# Shaping a nanobody against nucleoside 2-deoxyribosyltransferase

The target is nucleoside 2-deoxyribosyltransferase, an enzyme that moves deoxyribose between nucleobases. The site lies mostly toward its C-terminus, across helices, strands and loops. Every structure and every effect on binding described here comes from computation, with no experimental measurement.

Target sequence: MSGFNFNDGSKKMIMVCGATTYDDPFGWQEDVSDEYPDYDFINPYQIGDDVDDPYDNPDEIMEPVVDKMKDVDGLLVSWQDDAFLVGAVVYMYEAFKRDIPIVIWYQGKRDKMQIPLSWMMHSYHSDRDTAIRVLLARLGDKSVLVDEI

Starting nanobody: QVQLVESGGGLVQAGGSLRLSCAASGNIYDLRIMGWYRQTPGSQRELVATIVSGKRRYAGNTNYVDSVKGRFTISGDNAKNTVYLQMSSLKPEDTAVYYCNLANIDIGKLTEYDYWGQGTQVTVSS

A model of the two together, with the target as the first chain:
């Protein structure tokens, strides 16, 4: 059977969130977008208008992203052991309520995985490419799987 | 290692309805894609409909070939490892052998292992 069998014509949207560091938190998203051009990858900072004082205007930061989750088909979360990513947890819960597939690219130890993450996620993987391909397979895309030789 | 039991085929007049069932047993993975393909003599098997299935927080993503959209509906019962194809507004062009497929997805290796049913004949008379 040939590779890709997802043929409804629409381009699926993947929200990426979380980060392992603050130096370049979404730099890896550009690489992923280049590798998987049939999908739209977005991050929270690409949604809504610029806000002069985000701490005085939290609604203008958070509400557009939460509302955008209505259009999201899959959620990819980058998470490391000591990360404090409250925003990502909010987005995970919005995806969870909508039955949107959630996969975590997890760069921590198994015994450090927090209960809310385990509750909401579908799976976690230490390898980024594996996490992405599993997420896309959960959307029905078999073309991202490895062919047998 | 996976057995697929199909049922529900037969002869029906154009405009009629049929419901196909496929029950899976054996070593079924947490992530799998199940569905229906069809084949006429002298042609390749054609995808009809698929549904993503799984044990945890099942989203149920579906895919259909254009020619059946709006007429066929795939659904699943995860507790029974069973998928259904509800076929409505049947046309003579839908006449084919319908095969159930289960693709076990090994998320560790990123590989799929396909299993096929024996096929069931659907014949739509004019």

Residues are numbered sequentially along each chain, without an antibody numbering scheme. Each round modifies the baseline, meaning the best design so far, and is compared with it.

## CDR3 and the target's tail

What does L110V+E112L do in CDR3? Predicted binding is stronger, and both changes enter the baseline. Val110 keeps leucine's contacts with the target's Thr130 and Arg133 and its backbone hydrogen bond to Val146, while adding Leu145. Leu112 gives up glutamate's salt bridge to target Lys142, but lies against Lys142, Leu145 and Asp147 and forms backbone hydrogen bonds with Val146 and Glu148.

Elsewhere, the binder's Tyr37, Asn101 and Ala103 gather around target Lys142, while its Asp30 loses a salt bridge to target Arg138. Closer pairing with the acidic tail, perhaps eased by removing a negative charge, seems to outweigh the lost salt bridges.

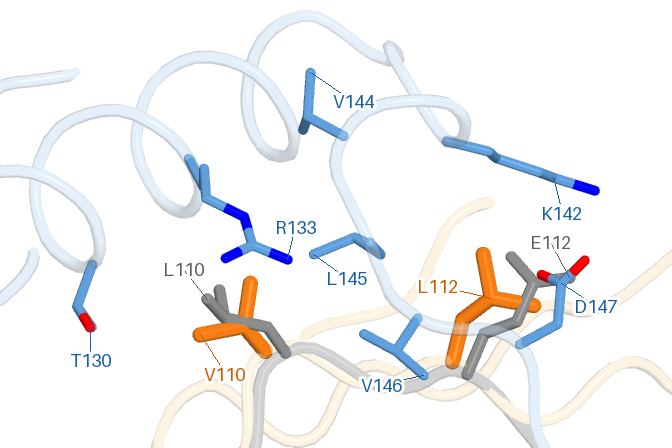
L110V+E112L near target Thr130, Lys142 and Leu145, with old side chains gray, new ones orange and target residues blue. Only one of the repeated predictions is pictured each time, with dashes for its possible hydrogen bonds; the discussion ignores those that don't recur across predictions.

## CDR1, CDR2 and their neighbors

How does CDR2 respond to V52Y+R57L? Predicted binding is much weaker, and no reliable pose emerges. In the baseline, Val52 rests on target Arg138, while Arg57 touches target Phe96 and His122 and hydrogen-bonds to the latter through its backbone. Tyrosine may be too bulky, or leucine a poor substitute for a long, charged side chain.

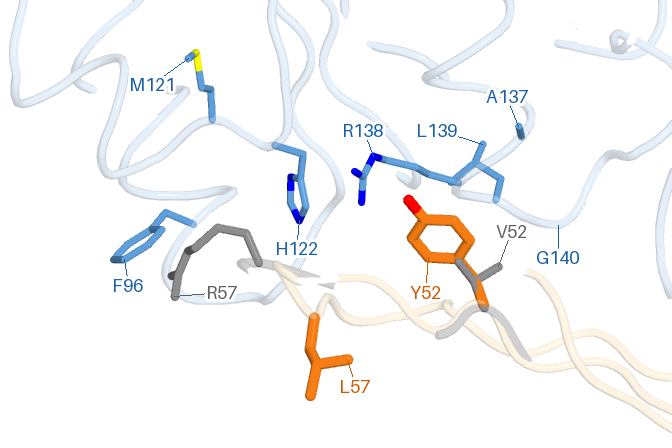
V52Y+R57L overlaid on the baseline's pose, near target Phe96, His122 and Arg138.

What about I33P+Y113S, in CDR1 and CDR3? Again predicted binding is far weaker, with no dependable pose. The binder's Ile33 had covered target Gly140 and Lys142, and its Tyr113 had met target Glu148. Proline restricts the backbone and serine offers little surface, so either could be responsible.

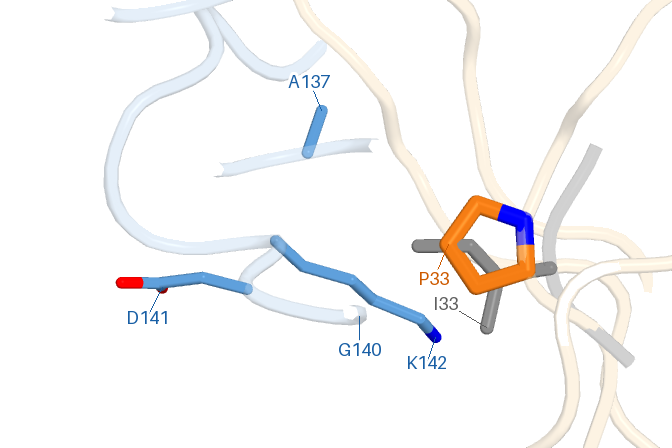
I33P overlaid on the baseline's pose, near target Gly140 and Lys142.

What follows from L31A+Y58S, which shortens side chains in CDR1 and CDR2? Predicted binding is weaker. Leu31 had leaned on target Arg138, which alanine only grazes. Tyr58 had merely brushed target His122 and Arg138, and serine brushes Asp99 instead. Binder Asn61 also leaves target Leu139. New contacts from binder Ser53 to Arg138 and binder Ile105 to Ala137 apparently cannot repay the lost packing.

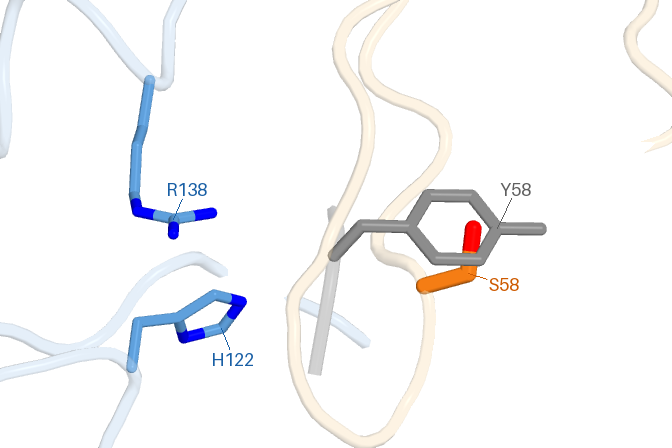
Y58S near target His122 and Arg138.

Does R57G+I107L, in CDR2 and CDR3, make a difference? Predicted binding is about the same, so the baseline stays. Leu107 touches target His125 and Val134 just as isoleucine did. Gly57 drops arginine's contacts, but binder Lys55 gains hydrogen bonds to the backbone of target Trp119 and Met121, which may compensate. Arg57 thus looks dispensable here, casting some suspicion on Tyr52 in the earlier pair.

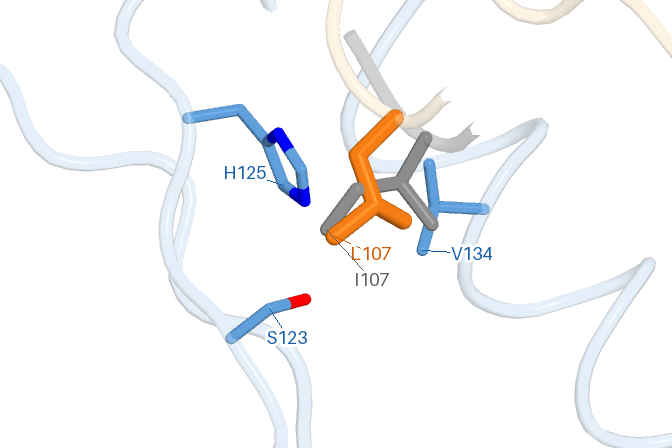
I107L near target Ser123, His125 and Val134.

## Around the target's Lys142 and Leu145

How does I33L+V110L fare, with leucine in CDR1 and CDR3? It makes predicted binding much weaker. Both leucines keep their predecessors' partners: target Gly140 and Lys142 for position 33, and Thr130, Arg133, Leu145 and Val146 for position 110. Binder Ala103 loses target Lys142, while binder Asn63 gains target Phe4. These small shifts hardly explain so large a drop.

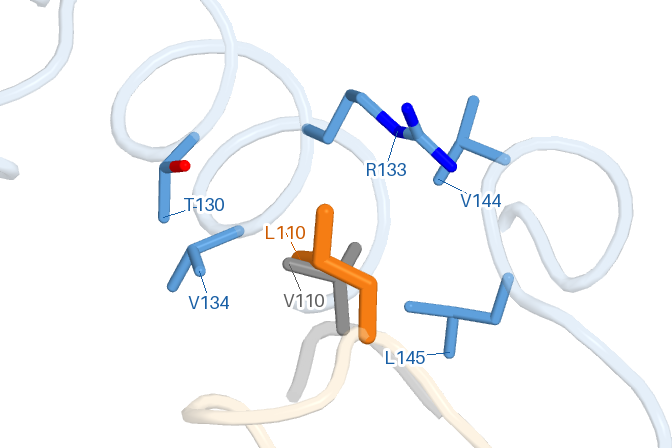
V110L near target Thr130, Arg133 and Leu145.

What happens with A103L+D114M in CDR3? Predicted binding is far weaker, and the complex has no trustworthy pose. Ala103 had sat against target Lys142, and Asp114 had formed a salt bridge with that lysine, despite lying near the like-charged target Asp147. Leucine may crowd the lysine, while methionine cannot balance its charge.

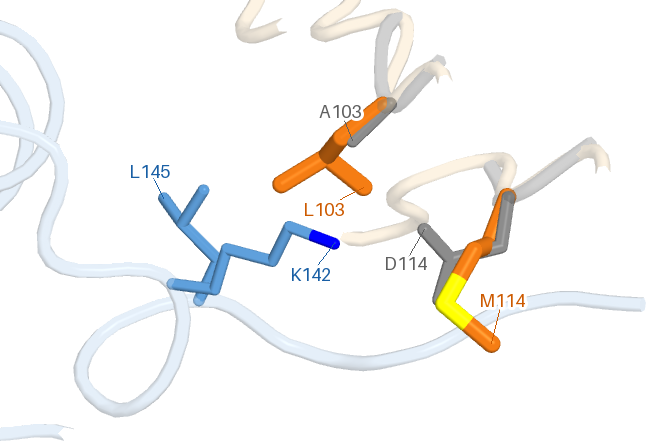
A103L+D114M overlaid on the baseline's pose, near target Lys142 and Leu145.

And G108K+Y113K, which puts two lysines in CDR3? Predicted binding is stronger, and this becomes the baseline. Like the glycine before it, Lys108 makes no lasting contact. Lys113 lies against target Glu148, as tyrosine did. Binder Thr111 shifts from target Glu148 to Val146, and binder Leu112 leaves target Asp147. Positive charge plausibly suits the acidic tail, although no new salt bridge appears.

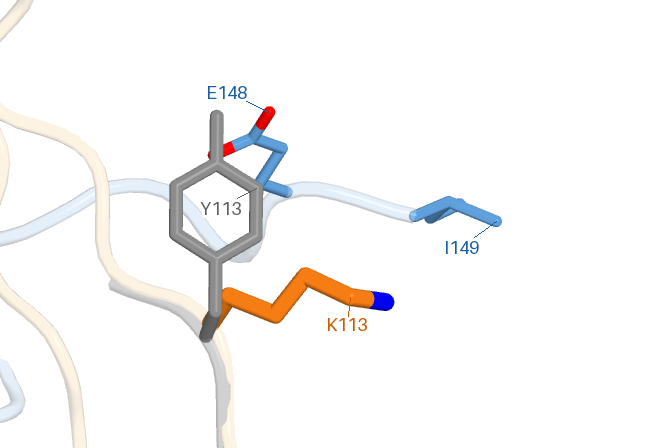
Y113K near target Glu148 and Ile149.

Where does Y58H+A103Q, in CDR2 and CDR3, lead? Predicted binding becomes much weaker. His58 reaches target Pro101, whereas tyrosine only skimmed His122. Gln103 keeps alanine's contact with target Lys142 and adds a hydrogen bond, and binder Leu112 regains target Asp147. However, the binder's Asn101 and Asp114 both lose their bonds to Lys142. Glutamine may displace these partners, showing how a new hydrogen bond can come at a cost.

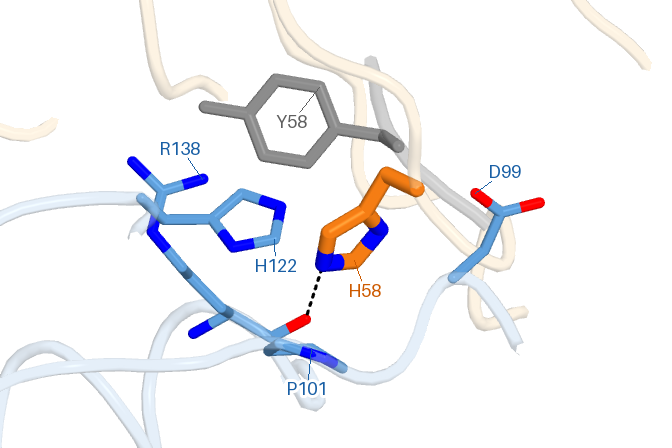
Y58H near target Asp99, Pro101 and His122.

What if V110L+K113Y restores two original CDR3 residues? Predicted binding is weaker. Both positions keep their target partners, including Leu145 for Leu110 and Glu148 for Tyr113. Binder Thr111 swings back from target Val146 to Glu148, and binder Leu112 again touches Asp147. Leucine's shape or the lost positive charge could be the cause, but the contacts do not settle it.

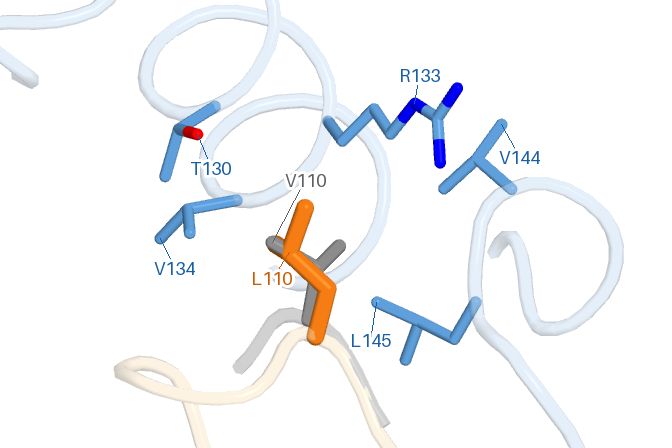
V110L near target Arg133, Val134 and Leu145.

How does the design take L31R+D114L, in CDR1 and CDR3? Much weaker binding is predicted, without a credible pose. Arginine replaces a leucine that rested on target Arg138, potentially setting two positive charges together. Leu114 cannot make aspartate's salt bridge to target Lys142. Both hydrophobic replacements of Asp114 have now fared badly, though each came with another change.

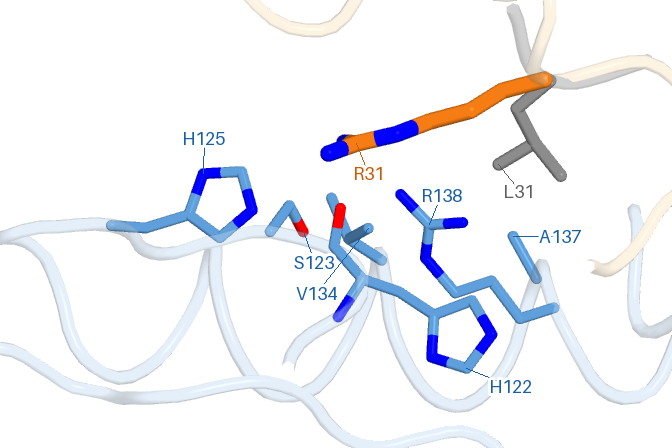
L31R overlaid on the baseline's pose, near target His122, Val134 and Arg138.

What does I33L+V110L do on the present baseline, with its two added lysines? Predicted binding is weaker, though the drop is smaller than before. Leu33 keeps target Lys142 but loses Gly140, Leu110 keeps valine's partners, and binder Ala103 again parts from Lys142. Isoleucine and valine both branch next to the backbone, a shape that may fit these places better than leucine's.

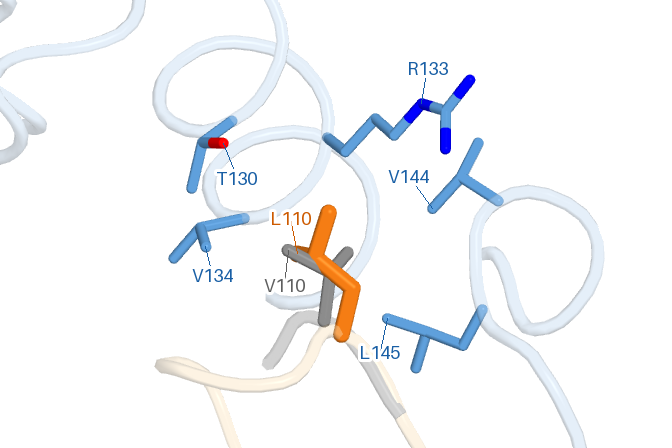
V110L near target Thr130, Val144 and Leu145.

## The target's His122 patch and neighboring helix

What comes of I28L+A59L, in CDR1 and CDR2? Predicted binding is stronger, and the baseline takes both changes. Position 28 has no consistent target contact with either side chain. Ala59 only grazed target Asp99, whereas Leu59 nestles against Pro101, His122 and Arg138. Filling this patch with a larger hydrophobic group is the likelier source of the gain, although it is not tested alone.

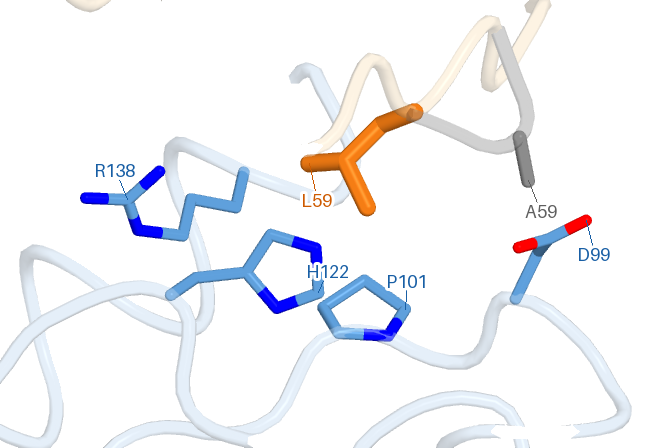
A59L near target Pro101, His122 and Arg138.

How does CDR3 handle I105L+T111W? Predicted binding turns much weaker. Leu105 adds target Ala137 to isoleucine's contact with Leu145, and Trp111 adds target Glu148 to threonine's contact with Val146. Over in CDR2, however, Arg56 loses its hydrogen bond to the backbone of target Ser118, and Leu59 leaves target Arg138. The added bulk may shift the whole nanobody.

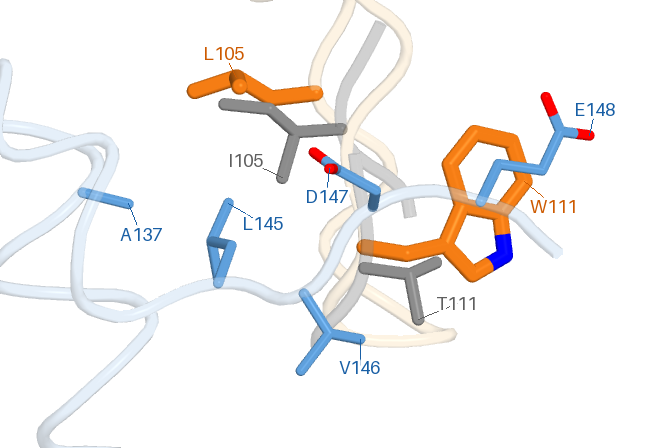
I105L+T111W near target Ala137, Val146 and Glu148.

And I105V+V110I, which swaps similar side chains in CDR3? Predicted binding is essentially unchanged, and the baseline is kept. Val105 still meets target Leu145, and Ile110 retains all of valine's contacts. Binder Arg56 loses its bond to target Ser118, Arg57 its packing on target His122, and Leu59 its contact with target Pro101. The first of these losses is therefore unlikely, by itself, to explain the previous round's drop.

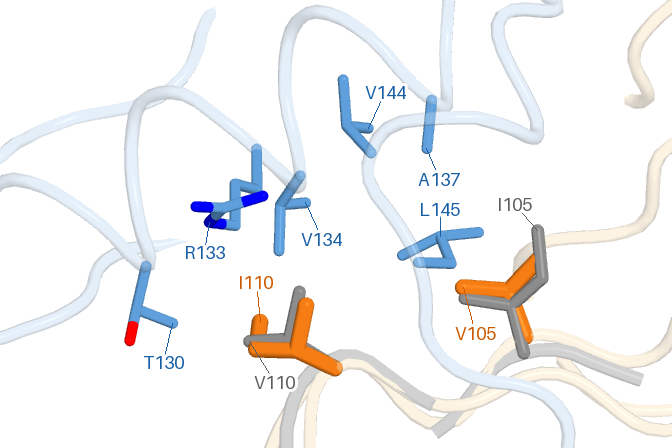
I105V+V110I near target Thr130, Arg133 and Leu145.

## The whole interface

The best design carries I28L+A59L+G108K+L110V+E112L+Y113K. Its predicted binding is much stronger than the starting nanobody's, and its interface is modelled with confidence.

Final sequence: QVQLVESGGGLVQAGGSLRLSCAASGNLYDLRIMGWYRQTPGSQRELVATIVSGKRRYLGNTNYVDSVKGRFTISGDNAKNTVYLQMSSLKPEDTAVYYCNLANIDIKKVTLKDYWGQGTQVTVSS

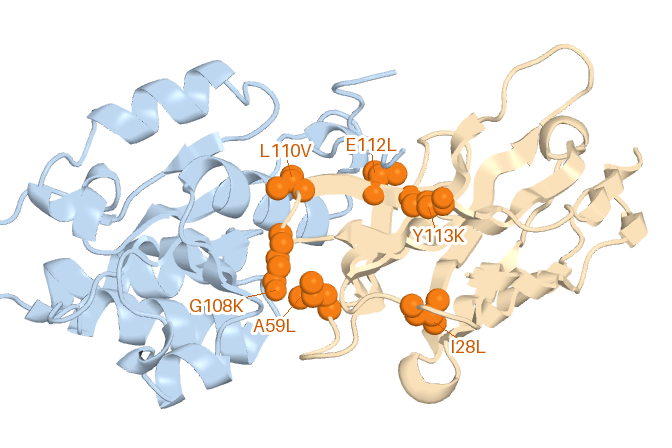
The final complex, with the target pale blue, the binder pale orange and side chains that differ from the start as orange spheres.

Because every change came in a pair, preferences at single positions remain inferences. Around target Lys142, the predictions favor a binder with an acidic Asp114, hydrogen bonds from Tyr37 and Asn101, a small Ala103 and a branched Ile33. Along the target's tail, they favor backbone pairing through positions 110 and 112, with valine or isoleucine at 110 and leucine at 112. Lysines at 108 and 113 are favored together.

The predictions also favor hydrophobic cover: binder Leu31, Val52 and Leu59 around target Arg138, isoleucine or valine at 105 against target Leu145, and isoleucine or leucine at 107 against target His125 and Val134. They disfavor designs that enlarge binder positions 52, 103 or 111, remove the charge at 114, place alanine or arginine at 31, put proline at 33, or use leucine at 33 or 110.